# Substitutions in a nanobody designed against a KH type-2 domain-containing protein

The target was a KH type-2 domain-containing protein from Pentapetalae.

Target sequence: MHKEAVKRPWDEDPFTLTEEVMKNISLEVVREKLLDHVHQEIPYNIEHRLVDWKELRDSSLRIEQHFITPKMSQRKILVGKKGSKIGRIGLEANEELRSIFKRNVHLILMVRLKS

Starting nanobody, numbered sequentially along the chain: QVQLVESGGGLVQAGDSLRLSCAASGRDFDLLFSGWFRQAPGKERERVASISLDESDIDYADSVKGRFTISRDNAKRTLYLQMNTLKPEDTAVYYCAAFDDDFEVYWGQGTQVTVSS

Structure prediction before any mutation:
Amino acid sequence: MHKEAVKRPWDEDPFTLTEEVMKNISLEVVREKLLDHVHQEIPYNIEHRLVDWKELRDSSLRIEQHFITPKMSQRKILVGKKGSKIGRIGLEANEELRSIFKRNVHLILMVRLKS
Amino acid sequence: QVQLVESGGGLVQAGDSLRLSCAASGRDFDLLFSGWFRQAPGKERERVASISLDESDIDYADSVKGRFTISRDNAKRTLYLQMNTLKPEDTAVYYCAAFDDDFEVYWGQGTQVTVSS
């Protein structure tokens, strides 16, 4: 008679992502959605930064990212009419991140003009 | 905080119609971009429909085009999904989601729609 091995956290963890890897994935997903919805006229010097990362008590993730544009015209393109483009990017990125991380995600996604 | 609450789900027969509502509450705000998503048992959550604040940008998944209509009432801060000609394949938990004017995404808790053959 043998005892079945108890499933341990590290036996399940081959697919667990480090926090640093998760942060990089979040930037990549958001950038992918940006490129899906904004034509490649956006110049190479658009900065994209992770500004805040918090795991909340309910295991959800609060993720704040910014696009920083050197010109107002670029900001207007990213934001879209009444925020429609940044809103679409944010909603789609949030859903993909939730699917990848298997946790609720609260994405904050802002477009700032470089000061 | 913004809170989204779905309602209008239920059990219906194939061919029936159903209207889902998503009421937004909390602070005074605009929902810049909103959408309906659904998740069937054992499947990934998928986008069903989306709509911009001024309704100039509306999009549907191919599987629901011509049958579902997304709309919004900005005075009531409510998002709607009119679902016509329902099929068993539409059985899922339906979630509303929105991106508000503080640039944050919010999700509802979901409402169950079950379509029997």

All structures and outcomes described here were computed, and remain predictions unverified by experiment.

1. The first candidate, L53D, altered the binder's CDR2, where Leu53 lay against Lys82 in a target loop. It behaved in the model as a severely compromised binder. Asp53 hardly reached Lys82, despite their opposite charges. The leucine had probably rested on the hydrocarbon part of the lysine side chain, a contact that a short carboxylate could not replace.

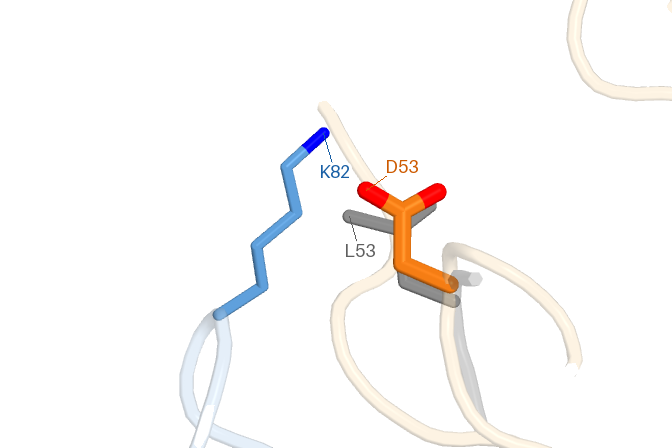
L53D beside target Lys82, with the old side chain in gray, the new one in orange and the target in blue. Dashes in these pictures mark polar contacts in a single prediction; the text follows the consensus of the predictions, so the two can differ.

2. L53I replaced the same Lys82-contacting leucine with its isomer. Neither the variant nor the running best, still the starting design, was predicted to be the better binder, and Leu53 was retained. Ile53 kept the contact with the target lysine, suggesting that nonpolar character mattered more here than exact branching.

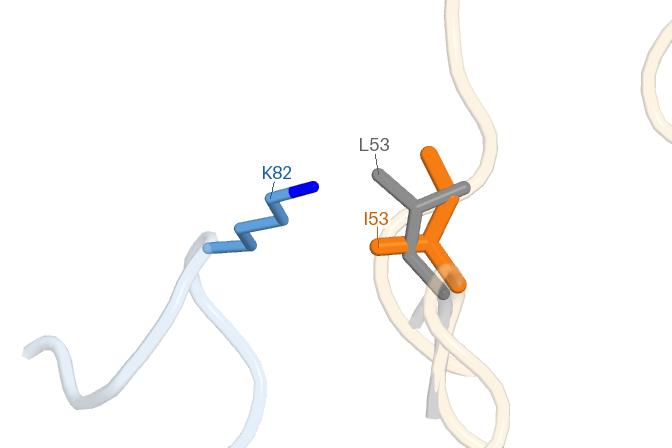
L53I beside target Lys82.

3. F99L removed a CDR3 ring that lay against Ile86, Gly87 and Gly90 of a target helix. Its introduction was predicted to weaken binding greatly, and the variant could not be placed reliably on the target. Glycines leave a helix face open to a flat ring, and the smaller, branched leucine may have covered that face poorly.

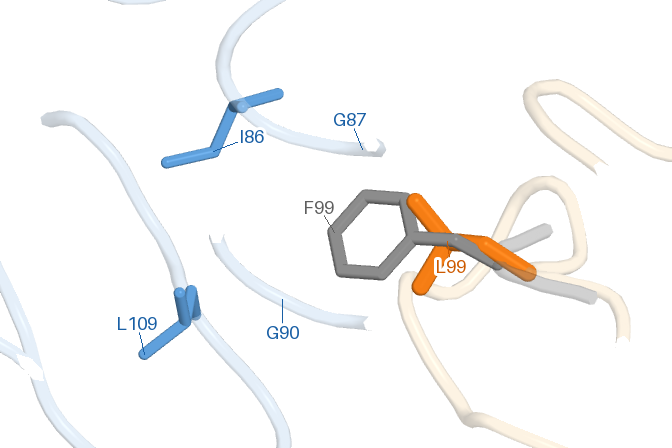
F99L with target Ile86, Gly87, Gly90 and Leu109.

4. S34Y enlarged a CDR1 serine that only grazed Leu91 on the same target helix. The computed effect on binding was strongly negative, and no dependable binding arrangement emerged. The serine's marginal contact did not necessarily mean spare room, and tyrosine may have crowded neighboring binder residues.

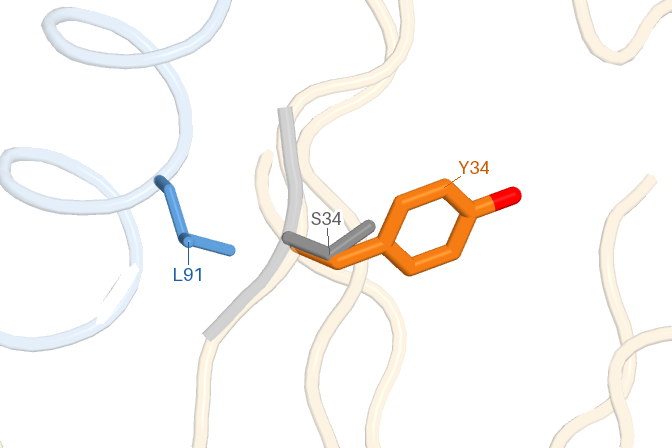
S34Y near target Leu91, with the variant laid onto the earlier design's pose.

5. E104R reversed the charge of a CDR3 residue resting on Ile108 in a target strand. The variant's predicted affinity increased, and it became the running best. Arg104 still lay against Ile108, while the binder's Phe103 gained side-chain packing with target Leu109. No new salt bridge appeared, so the cause was uncertain. Arginine's long stem may have suited the isoleucine, or removing one charge from the acidic CDR3 may have helped the loop settle.

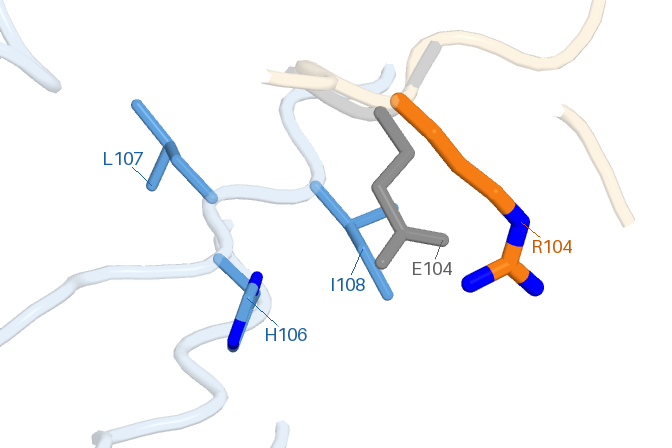
E104R with target His106, Leu107 and Ile108.

6. F99L was then tested in the presence of Arg104, where the binder's Phe99 touched target Leu109 as well as Ile86, Gly87 and Gly90. The substitution could be called a heavy loser for predicted binding. The complex was again left uncertain, suggesting that Arg104 could not compensate for a ring spanning the target's helix and strand.

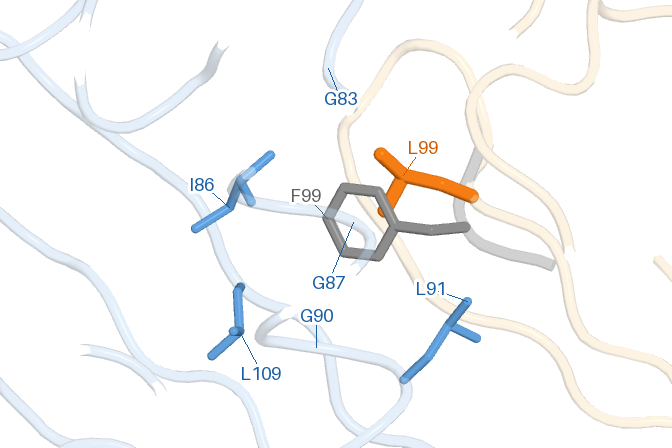
F99L with target Gly83, Ile86, Gly87, Gly90, Leu91 and Leu109.

7. S34D placed a charge at the CDR1 position where serine skimmed target Leu91. The variant behaved as a badly compromised binder in the prediction. Asp34 made similarly little contact, so the contacts alone did not explain the loss. A carboxylate may have been costly in a confined site beside a nonpolar residue.

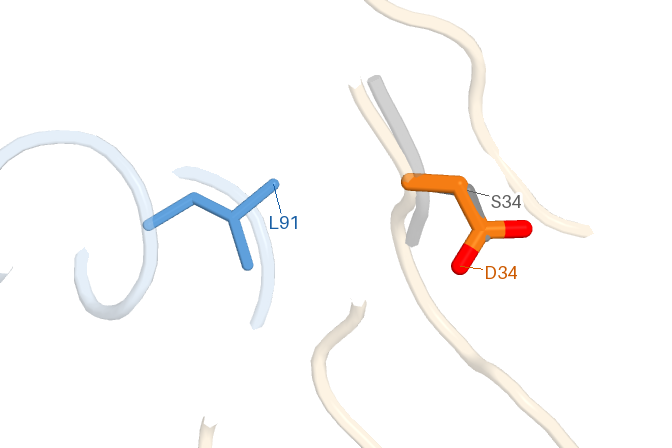
S34D near target Leu91.

8. S52N lengthened a CDR2 serine that had only a faint contact with Ser84 of the target helix. Of the two designs, the running best was by far the better predicted binder. Asn52 actually fitted more closely against Ser84, so added contact was no guarantee of benefit. The amide gained no hydrogen bond to the target and may have been partly buried without a partner.

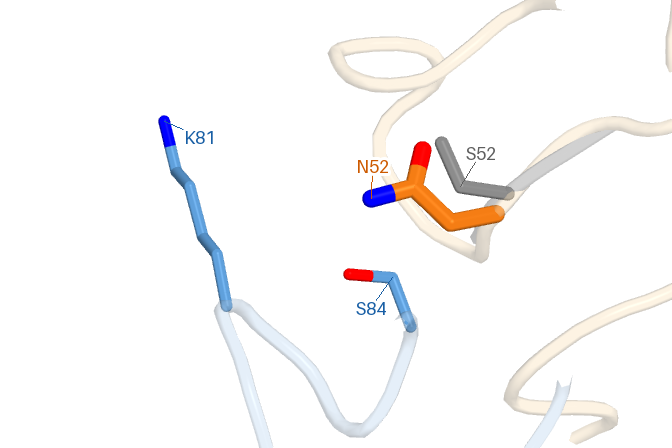
S52N with target Lys81 and Ser84.

9. G35S added a small side chain at the end of CDR1, where glycine was just within reach of target Leu91. Binding was expected to stay about the same, and the substitution was not carried forward. Ser35 remained marginal to the interface, apparently small enough to be accommodated but offering the leucine little.

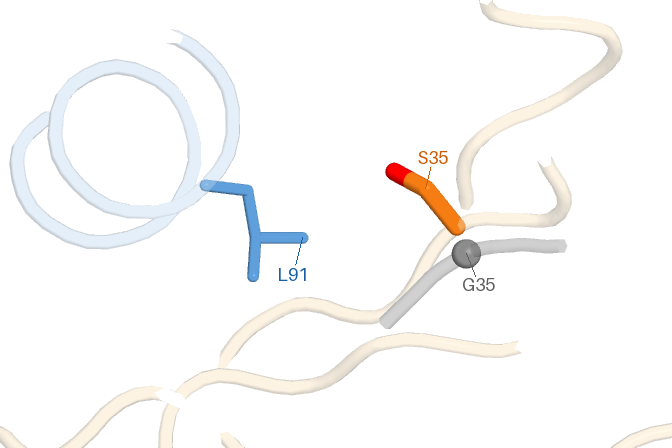
G35S near target Leu91.

10. L32W changed a CDR1 leucine that lay against Gly83 in the target loop. The predicted effect on binding was positive, and the variant, now E104R+L32W, became the running best. Trp32 kept the Gly83 contact and extended to target Val79, Lys82 and Ile86, while the binder's Phe103 gained contacts with target Ile86 and Val111. The broad indole probably covered nonpolar surface beyond leucine's reach, joining CDR1 and CDR3 in a cluster around Ile86.

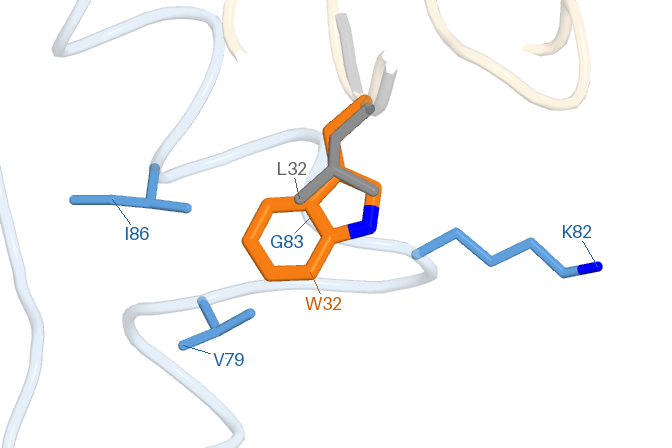
L32W with target Val79, Lys82, Gly83 and Ile86.

11. S50T added a methyl group to a CDR2 serine at the fringe of target Arg88. Predicted affinity was maintained, and the running best kept its serine. Thr50 likewise only brushed the arginine, consistent with a conservative change at a peripheral position.

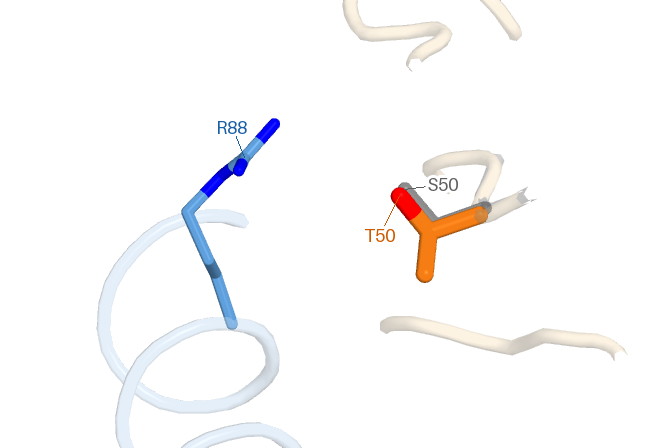
S50T near target Arg88.

12. F99D put an acid in place of the CDR3 ring, which by then contacted target Ile86, Gly87, Gly90, Leu91 and Leu109. It was a loser for predicted binding by a wide margin, and the model found no convincing complex. Aspartate presumably both vacated the ring's space and brought a charge to a patch with nothing to neutralize it.

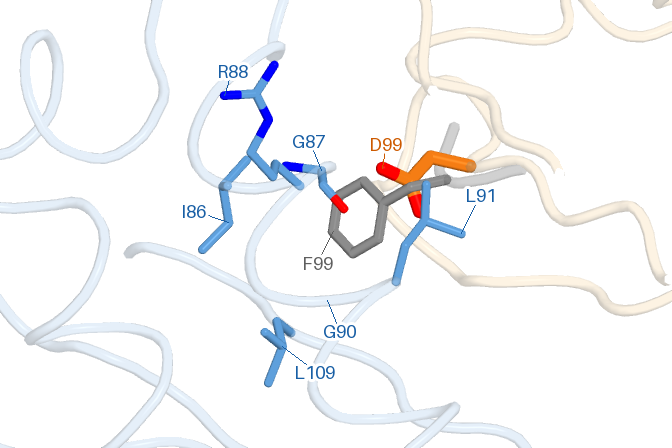
F99D with target Ile86, Gly87, Arg88, Gly90, Leu91 and Leu109.

13. F103Y added a hydroxyl to another CDR3 ring. Phe103 sat against target Ile86, Leu109, Met110 and Val111, and its backbone was hydrogen-bonded to that of Leu109. The variant behaved in the model as a binder equivalent to the running best and was not adopted. Tyr103 preserved these contacts and added a hydrogen bond to target Arg75. That bond may have done little more than repay the hydroxyl's lost interactions with water.

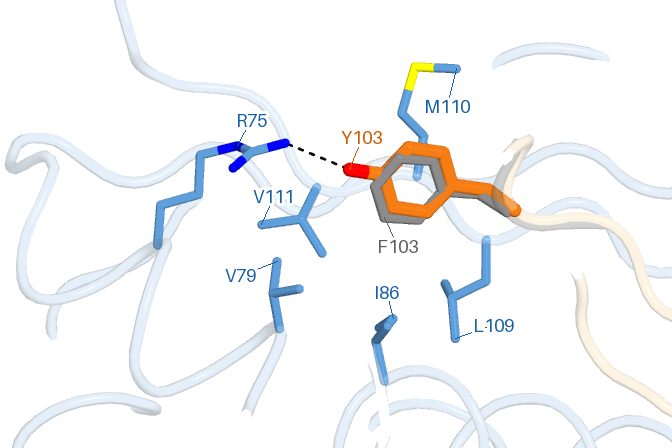
F103Y with target Arg75, Val79, Ile86, Leu109, Met110 and Val111.

14. F99E offered a longer acid in place of the ring lying between the target's Ile86–Leu91 helical segment and Leu109. The running best was predicted to be much the better binder of the two, and the variant's position on the target was unresolved. Extra length evidently did not make a charge acceptable. Together with the leucine and aspartate results, this pointed to a need for a large, flat, nonpolar side chain.

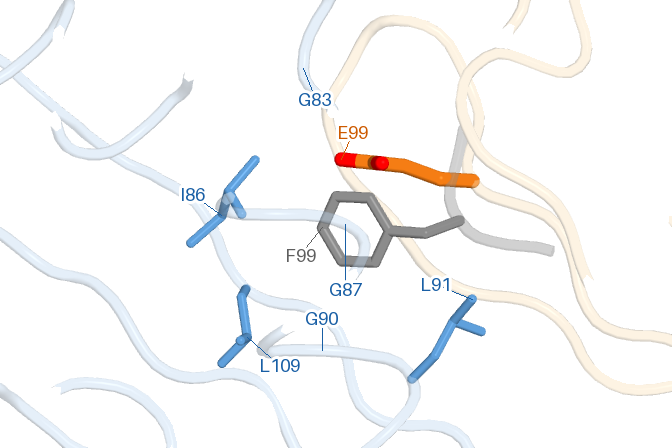
F99E with target Gly83, Ile86, Gly87, Gly90, Leu91 and Leu109.

15. F103L substituted an aliphatic side chain for the binder's ring against target Ile86 and Leu109–Val111. Its introduction was expected to weaken binding sharply, and no trustworthy complex was obtained. Because tyrosine had been tolerated, the ring's size and shape seemed to supply something that hydrophobicity alone did not.

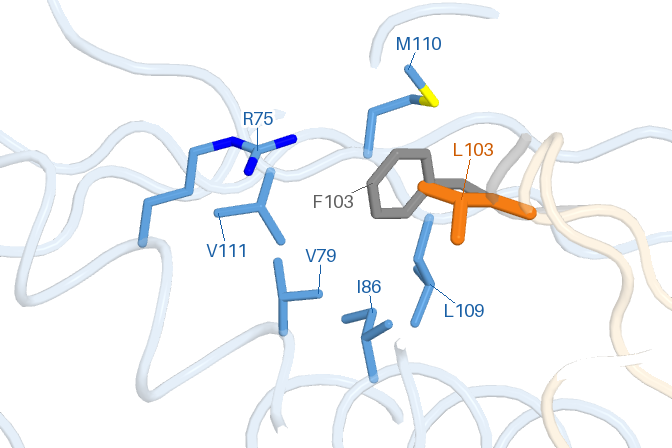
F103L with target Arg75, Val79, Ile86, Leu109, Met110 and Val111.

16. D54I changed a CDR2 aspartate that formed a salt bridge with Lys81 in the target loop. The modelled effect on binding was strongly negative, with no well-defined placement of the binder. Isoleucine could not pair with the lysine's charge, which was the likeliest cause, although its branched side chain may also have strained the CDR2 turn.

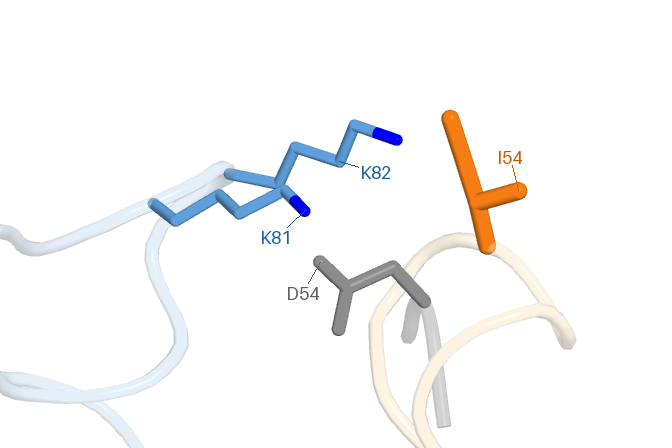
D54I with target Lys81 and Lys82.

17. F103V put a small, branched residue where the binder's phenylalanine met target Ile86 and the Leu109–Val111 strand. Predicted affinity decreased steeply, and the binding arrangement became uncertain. Valine generally favors strands and could in principle have kept the backbone hydrogen bond, so the loss of aromatic packing was again the more plausible explanation.

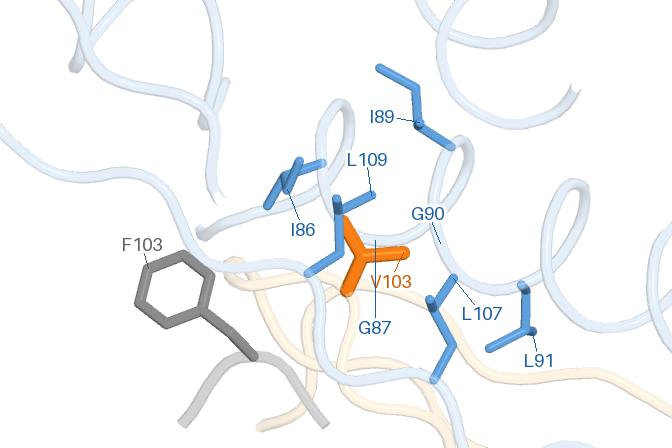
F103V, laid onto the earlier design's pose, with target Ile86, Gly87, Ile89, Gly90, Leu91, Leu107 and Leu109.

18. S34L introduced a nonpolar side chain at the CDR1 serine bordering target Leu91. It was a loser for predicted binding, though less severely than the tyrosine and aspartate substitutions had been. Leu34 still scarcely met Leu91, and the binder's Asp54 gained packing against target Lys81 without offsetting the loss. The contacts gave no clear explanation, but every replacement tried was larger than serine, suggesting limited space.

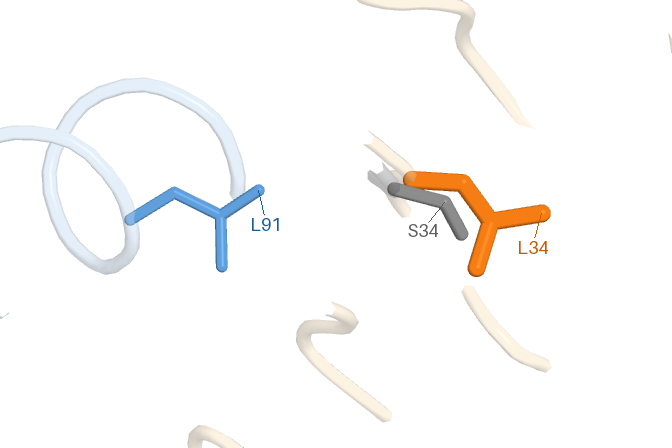
S34L near target Leu91.

19. F99L was tested with both Trp32 and Arg104 present, removing the ring that contacted target Ile86, Gly87, Gly90, Leu91 and Leu109. The variant behaved as a greatly compromised binder in the model and lacked a reliable placement. The additional packing from Trp32 apparently did not make Phe99 dispensable.

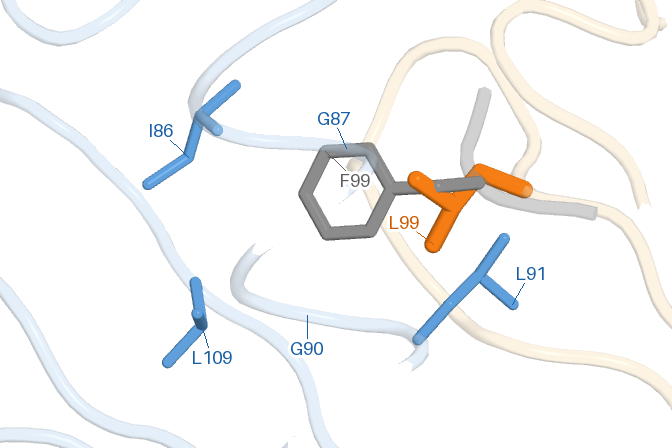
F99L with target Ile86, Gly87, Gly90, Leu91 and Leu109.

The best design overall was E104R+L32W, which was predicted to bind far better than the starting nanobody and had a confidently modelled interface.

Final sequence: QVQLVESGGGLVQAGDSLRLSCAASGRDFDLWFSGWFRQAPGKERERVASISLDESDIDYADSVKGRFTISRDNAKRTLYLQMNTLKPEDTAVYYCAAFDDDFRVYWGQGTQVTVSS

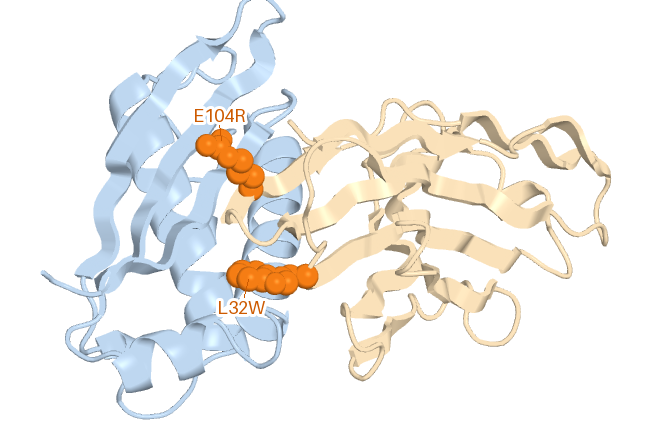
The whole final complex, with the target in pale blue, the binder in pale orange and the substituted side chains of Trp32 and Arg104 as orange spheres.

Against this target, the predictions favored aromatic side chains over the nonpolar surface formed by the Ile86–Leu91 helical segment and the Leu109–Val111 strand. On the binder, this meant phenylalanine at position 99, phenylalanine or tyrosine at 103, and tryptophan at 32 reaching toward the target's Val79 and Gly83. Arginine was preferred to glutamate at 104, over target Ile108. At the target's lysine-bearing loop, the favored pairing was Asp54 for the charge of Lys81 and leucine or isoleucine at 53 for the side of Lys82.

Other modelled contacts were never tested by substitution. The binder's Phe33 and Ala97 lay against target Leu91, Val105 paired with the backbone of target Leu107, and Asp57 and Asp59 formed salt bridges with target Arg88. In the framework, Phe37, Arg45 and Trp107 met target Glu95, Glu44 engaged target Ser99 and Lys102, and Arg45 remained close to the like charge of target Arg98.

The predictions favored keeping the binder's serines at 34 and 52, while small changes at 35 and 50 made little difference. They argued against leucine or an acid at 99, aliphatic replacements at 103, aspartate at 53 and loss of the acid at 54.